Mutating a nanobody against a Mycoplasma DUF951 protein

The target is a DUF951 domain-containing protein from Mycoplasma.

Target sequence: MISPQDYQLGTIITLKKPHPSKTIEWEVVRLGLDIKLKSTTVENTYIIMERPSFHKRVKLIIKK

Starting nanobody, numbered sequentially along the chain: QVQLQESGGGLVQAGGSLRLSCAASGSTSSIRGMGWYRQAPGKEREFVAGIYSGSITDYADSVKGRFTISRDNDTVYLQMNSLKPEDTAVYYCAAAAPDESNGGEIIDYWGQGTQVTVSS

Modelled complex:
Amino acid sequence: MISPQDYQLGTIITLKKPHPSKTIEWEVVRLGLDIKLKSTTVENTYIIMERPSFHKRVKLIIKK
Amino acid sequence: QVQLQESGGGLVQAGGSLRLSCAASGSTSSIRGMGWYRQAPGKEREFVAGIYSGSITDYADSVKGRFTISRDNDTVYLQMNSLKPEDTAVYYCAAAAPDESNGGEIIDYWGQGTQVTVSS
């Protein structure tokens, strides 16, 4: 599981999926009590999740 | 809207302890998480600790084992033990809640900060 020091604004990650079909890369665009992620490939697509949930769901960090 | 007021900051010797408090007011029923950030001179504001529903907590690695976050209703606390000079910073309370003026997106609301100074 990742920790807060493993990521920053601009960090690119992938998430774990229940049913993987396509890998979507996400950019960290806001660091707060929640983490806001922006898709690097799908326009105007964002998700927001709590820090503990984000730490559990990150599959791979693709460095900036 | 949510308003936050910190208290409990001050001057303490290294190895000492302090307890920070933060009282939330306003639309407090919409708060989904509370926590603490800090900003030292010349550095960026950094996450310290957060507490979420179900008493789920998260800590920066630099404070694990020394700091404990807790919450009682709309008041969040940060118990800081074994303080070090590098813990010197302005500590900010934060709350995650909807921004009703902007479509209800969850954002952070911030307090004005409380100074913690740890002397060696």
């Amino acid at each position: 599981m990742i920790s807060p020091q493993d990521y920053q604004l601009g960090t690119i990650i992938t998430l774990k999926k229940p049913h993987p079909s396509k890998t979507i890369e996400w950019e960290v665009v806001r660091l707060g009590l929640d983490i806001k992620l922006k898709s690097t490939t799908v326009e105007n697509t964002y998700i927001i999740m709590e820090r503990p949930s984000f730490h559990k769901r990150v599959k791979l960090i693709i460095k900036k | 809207q949510v308003q936050l007021q910190e208290s409990g900051g001050g001057l303490v010797q290294a190895g000492g302890s302090l307890r920070l408090s933060c009282a939330a007011s306003g639309s407090t029923s919409s708060i989904r998480g509370m926590g603490w950030y800090r900003q030292a001179p010349g550095k960026e504001r950094e996450f310290v600790a957060g507490i979420y529903s179900g008493s789920i907590t998260d800590y920066a690695d630099s404070v694990k084992g020394r700091f404990t976050i807790s919450r009682d209703n709309d008041t969040v606390y940060l118990q800081m033990n074994s303080l070090k000079p590098e813990d010197t910073a302005v500590y900010y309370c934060a709350a995650a809640a909807p921004d009703e003026s902007n479509g209800g997106e969850i954002i952070d609301y911030w307090g004005q900060g409380t100074q913690v100074t740890v002397s060696s």

All structures and binding outcomes here come from computed models of the complex, not from measurements.

The first variant pairs Arg32Phe with Gly33Glu in the binder's CDR1 and is strongly disfavored by the calculation. Originally, Arg32 just grazes target Glu50, and Gly33 grazes target Leu33. The variant cannot be placed reliably on the target, perhaps because it removes a positive charge and adds a negative one near an acidic residue. The starting design stays.

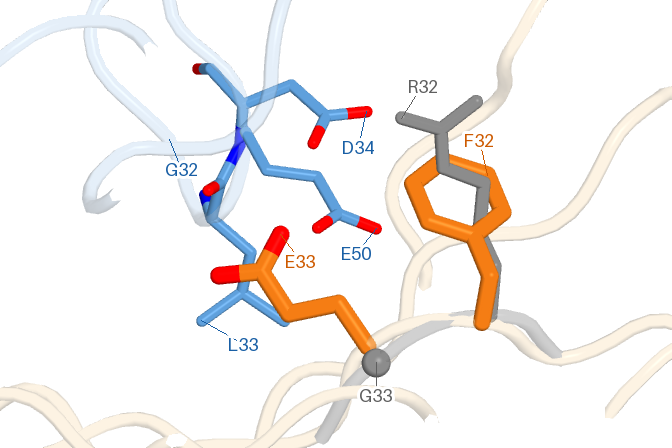
Arg32Phe and Gly33Glu laid onto the earlier pose, with old side chains in gray, new ones in orange, and target Gly32, Leu33, Asp34 and Glu50 in blue. Here and below, any dashes link polar atoms that lie close in one sampled model; the description keeps to bonds found in a majority of the models.

Tyr52Gln, in CDR2, is predicted to bind better and becomes the best design so far. Like tyrosine, glutamine hydrogen-bonds to the backbone of target Leu33 and rests against Leu33, Glu50 and Pro52. The gains lie nearby, where binder Arg32 now packs against target Glu50 and binder Ser53 hydrogen-bonds to it. The slimmer side chain may let these neighbors settle closer.

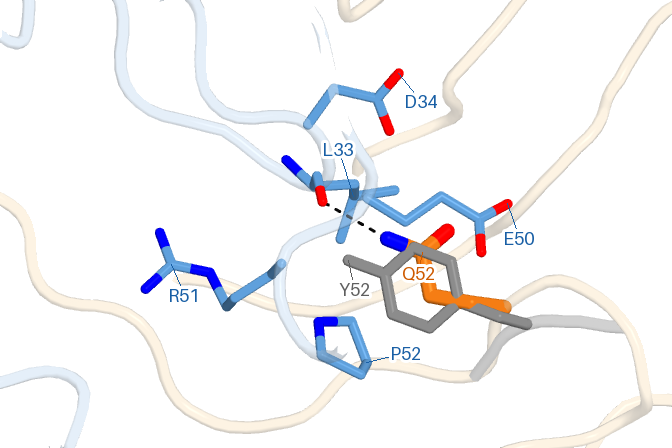
Tyr52Gln beside target Leu33, Asp34, Glu50, Arg51 and Pro52.

Ser30Arg in CDR1 with Asp108Glu in CDR3 is predicted to be very damaging, and both are dropped. Ser30 has no lasting contact, whereas Asp108 lies against target Gly32 and hydrogen-bonds to the Leu33 backbone. A longer acid might fit poorly there, but no dependable complex emerges, and either mutation could be responsible.

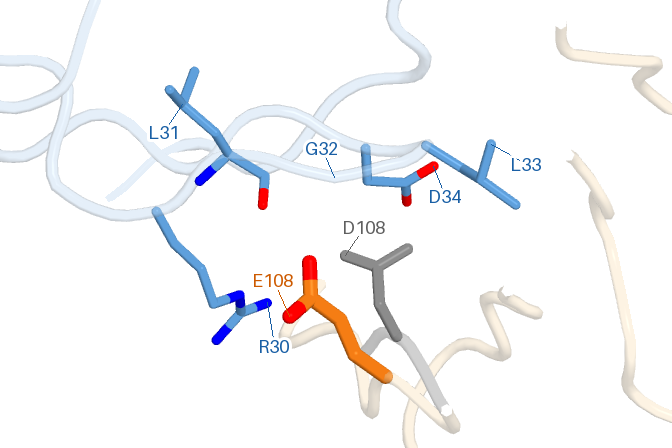
Asp108Glu laid onto the earlier pose, with target Arg30 through Asp34.

The calculation heavily disfavors Gly35Arg in CDR1 combined with Ser53Asn in CDR2. Gly35 sits at the edge of target Leu33, and Ser53 supplies a hydrogen bond to target Glu50. The variant has no trustworthy bound arrangement. There may be no room for arginine where glycine was, although disturbing the serine's bond could also matter.

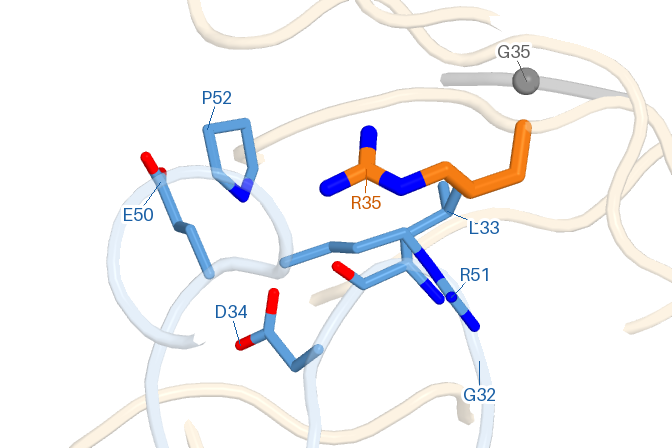
Gly35Arg laid onto the earlier pose, near target Gly32, Leu33, Asp34 and Glu50.

Ile106Val, in CDR3, is predicted to be tolerated, with no real change, so isoleucine stays. Both residues hydrogen-bond to target Arg30 through their own backbone, an interaction that need not depend on isoleucine's extra carbon.

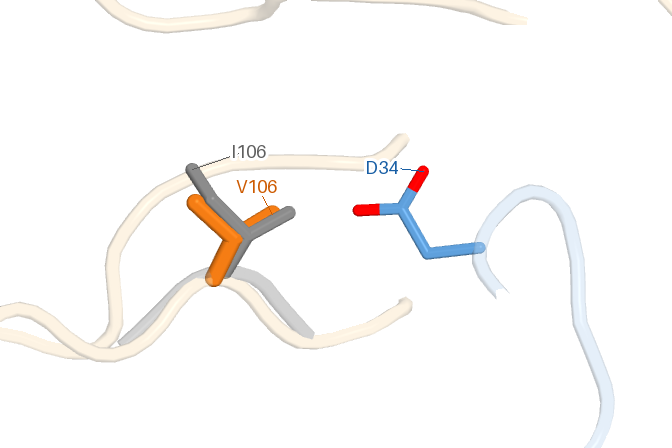
Ile106Val beside target Asp34.

With Glu105Tyr, also in CDR3, the nanobody is predicted to bind far worse. Glu105 forms salt bridges with target Arg30 and Lys36 and leans on Ile48, while the tyrosine variant finds no convincing placement. Since this mutation comes alone, it suggests that the basic patch needs a negative partner, which a neutral aromatic ring cannot supply.

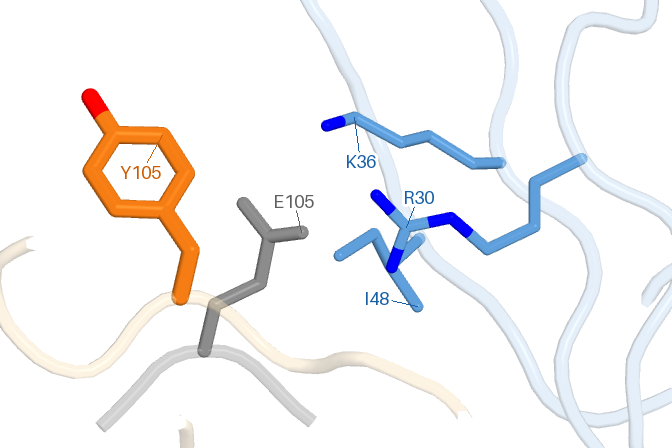
Glu105Tyr with target Arg30, Lys36 and Ile48.

Ile56Met in CDR2 plus Ala96His in CDR3 is strongly disfavored by the calculation. In the best design so far, Ile56 packs against target Pro52 and Ala96 against target Leu33. The variant's placement is too uncertain to show new contacts. A bulky, polar histidine could crowd the leucine, but its effect cannot be separated from the methionine's.

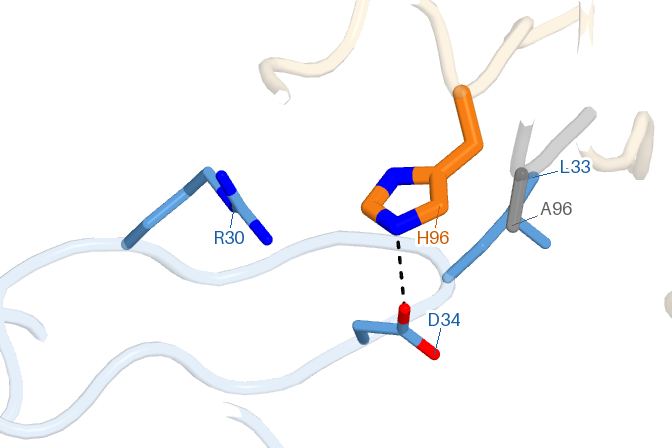
Ala96His with target Arg30, Leu33 and Asp34.

Ser53Pro and Asp58Glu, both in CDR2, are together predicted to be advantageous and are carried forward. Asp58 only skims target Arg51, Pro52 and His55. Glutamate, one carbon longer, packs against Arg51, forms a salt bridge with it and hydrogen-bonds to His55. There are costs: Pro53 gives up the hydrogen bond to target Glu50, binder Arg32 loses its contacts with target Asp34 and Glu50, and binder Gln52 stops packing against target Leu33. The acid's added reach plausibly outweighs these losses, though the proline may contribute too.

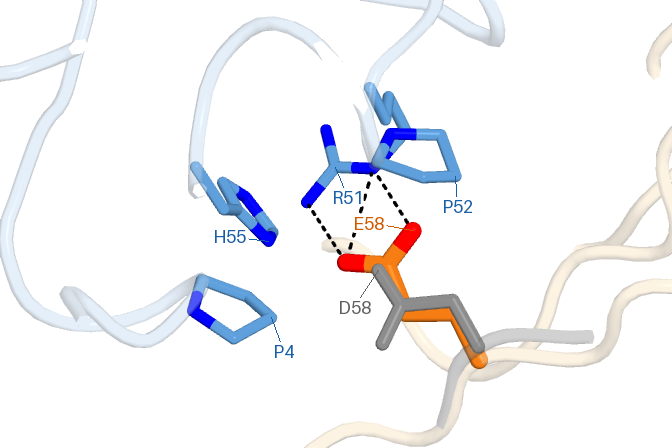
Asp58Glu with target Pro4, Arg51, Pro52 and His55.

The variant with Gly103Pro and Ile106Val in CDR3 is favored by the calculation and becomes the best design so far. Neither glycine nor proline at 103 makes a stable contact. Val106 keeps its backbone bond to target Arg30 and now packs against target Asp34 and Ile48. Binder Asp108 trades its contacts with target Gly32 and Leu33 for a salt bridge with Arg30, and binder Glu105 stops leaning on Ile48. Valine alone made little difference in an earlier design, so proline may be helping by restricting the loop's shape, but it is not tested separately.

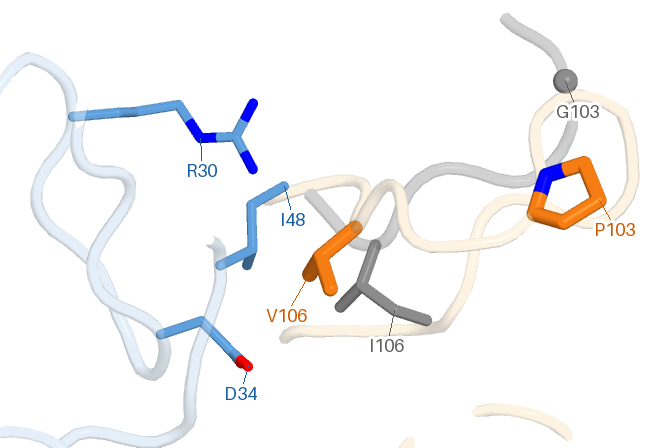
Gly103Pro and Ile106Val with target Arg30, Asp34 and Ile48.

Met34Leu in CDR1 with Ile56Leu in CDR2 is predicted to bind worse and is set aside. Binder position 34 only brushes target Leu33 either way, and Leu56 packs against target Pro52, which isoleucine by now hardly reaches. These contacts do not explain the decline.

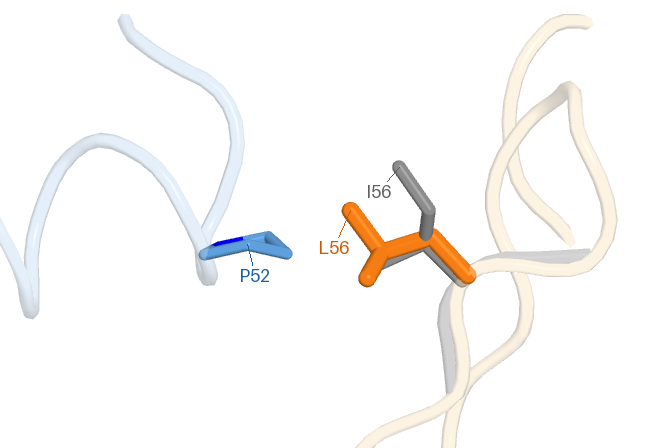
Ile56Leu beside target Pro52.

Combining Glu58Asn and Tyr59Glu in CDR2 is predicted to be severely damaging. Glu58 engages target Arg51 and His55, while Tyr59 lightly touches target Pro4. No reliable complex is obtained. Asparagine is shorter and uncharged, so a lost salt bridge is a likely cause, though replacing the tyrosine may also hurt.

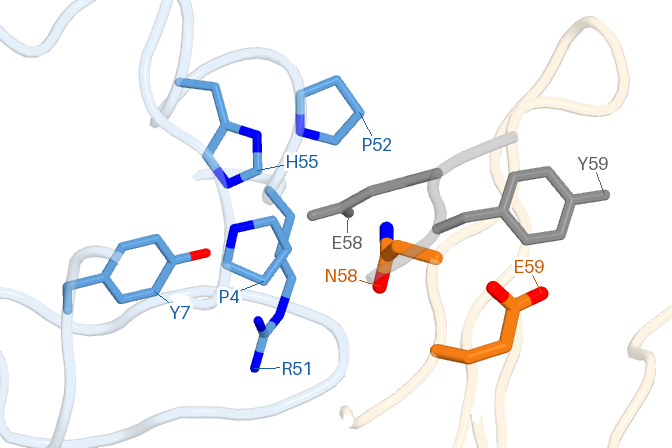
Glu58Asn and Tyr59Glu with target Pro4, Tyr7, Arg51, Pro52 and His55.

Gln52Tyr restores the original CDR2 residue and is predicted to bind much worse. The ring packs against target Leu33, Glu50, Arg51 and Pro52, but this time makes no hydrogen bond to the Leu33 backbone. CDR3 regains some earlier packing, yet loses the Asp108 salt bridge to target Arg30 and the Val106 contacts with target Asp34 and Ile48. Glutamine is thus preferred in both backgrounds, possibly because its smaller size suits the surrounding contacts.

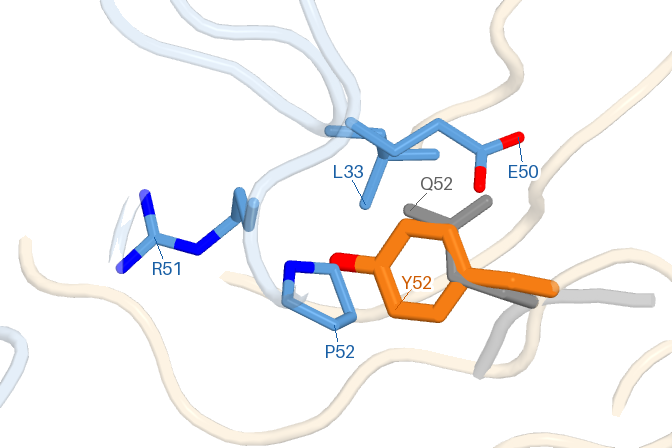
Gln52Tyr with target Leu33, Glu50, Arg51 and Pro52.

Glu58Tyr in CDR2 with Gly104His in CDR3 is sharply disfavored by the calculation. Tyrosine cannot reproduce the salt bridge from Glu58 to target Arg51, and histidine adds bulk where Gly104 just grazes target Ile48. With no credible bound model, either could account for the result.

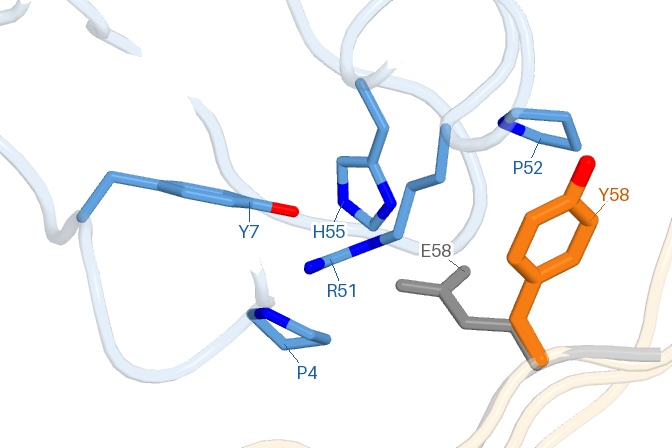
Glu58Tyr with target Pro4, Tyr7, Arg51, Pro52 and His55.

On its own, Gly104Tyr is predicted to be highly damaging. Both residues make only marginal contact with target Ile48, so the interface offers no explanation. CDR3 may need a backbone shape that glycine adopts more easily.

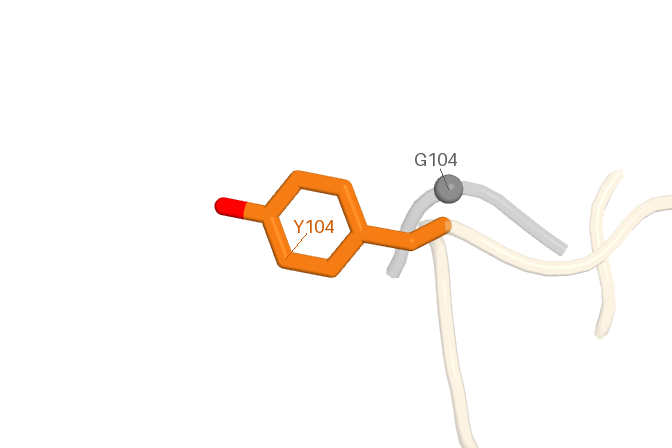
Gly104Tyr, with no target residue close enough to be drawn.

A variant carrying Tyr59Asp in CDR2 and Glu105Ser in CDR3 is predicted to bind far worse. Asp59 loses the tyrosine's faint contact with target Pro4, and Ser105 lacks the salt bridges to target Arg30 and Lys36. Binder Asp108 also leaves Arg30 and returns to target Gly32 and Leu33, close to the like charge of target Asp34. Poorer charge pairing would agree with the Glu105Tyr result, although Asp59 may share the blame.

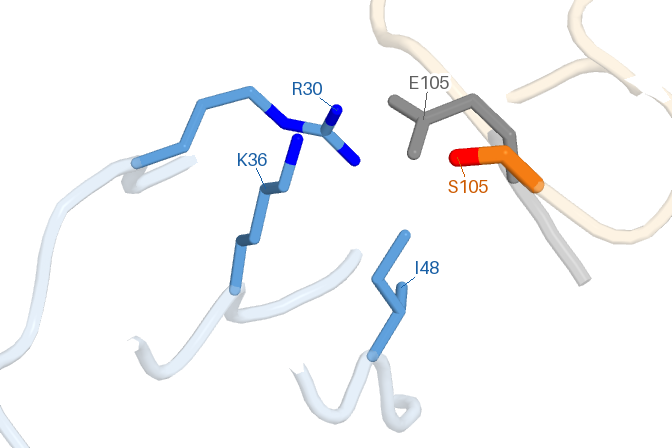
Glu105Ser with target Arg30, Lys36 and Ile48.

The calculation strongly disfavors Asp108Tyr in CDR3. Tyrosine packs against target Leu33 and Asp34 and hydrogen-bonds to Asp34, but the salt bridge to target Arg30 is gone. The binder also shifts, and its framework Tyr37 exchanges contacts with target Gly32 and Arg51 for Leu33. The new contacts apparently do not make up for those lost.

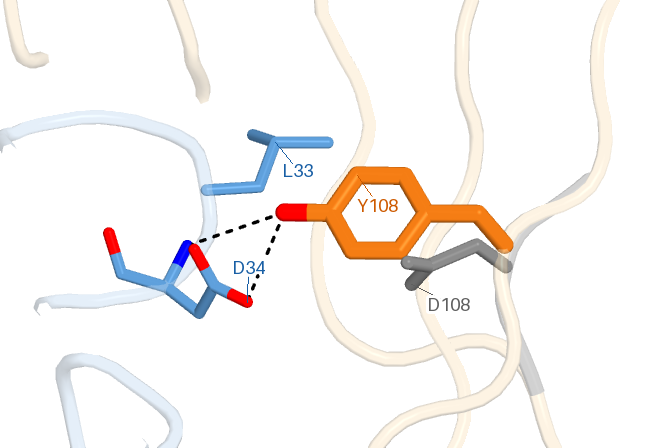
Asp108Tyr with target Leu33 and Asp34, the old binder laid onto the new pose.

The best design overall carries Tyr52Gln, Ser53Pro, Asp58Glu, Gly103Pro and Ile106Val. It is predicted to bind far better than the starting nanobody, and its interface is modeled with confidence.

Final sequence: QVQLQESGGGLVQAGGSLRLSCAASGSTSSIRGMGWYRQAPGKEREFVAGIQPGSITEYADSVKGRFTISRDNDTVYLQMNSLKPEDTAVYYCAAAAPDESNPGEVIDYWGQGTQVTVSS

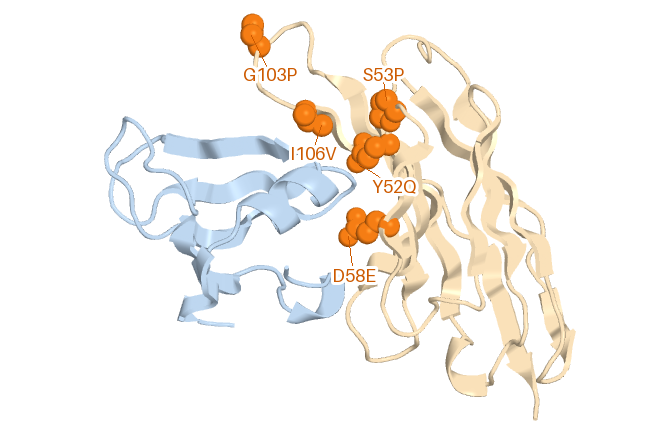
The whole final complex, with the target in pale blue, the binder in pale orange and side chains that differ from the start as orange spheres.

For this target, the predictions favor acidic binder side chains that reach its basic residues: Glu105 for Arg30 and Lys36, Asp108 for Arg30, and Glu58 for Arg51 and nearby His55. They prefer glutamine to tyrosine at binder position 52, where it bonds to the target's Leu33 backbone. In CDR3 they favor glycine at 104 and an aliphatic residue at 106, with valine advantageous when introduced alongside Pro103. The unmutated framework completes the modeled interface, with Tyr37 on target Gly32 and Arg51, Phe47 on target Pro4 and Arg51, Asp61 on target Gln5, and Trp110 on target Gly32.

The predictions argue against replacing the acids at binder positions 105 and 108, even when an aromatic ring adds packing. They also caution against removing the acid at 58 or enlarging Gly33, Gly35 and Ala96 near target Leu33, although that evidence comes only from paired mutations.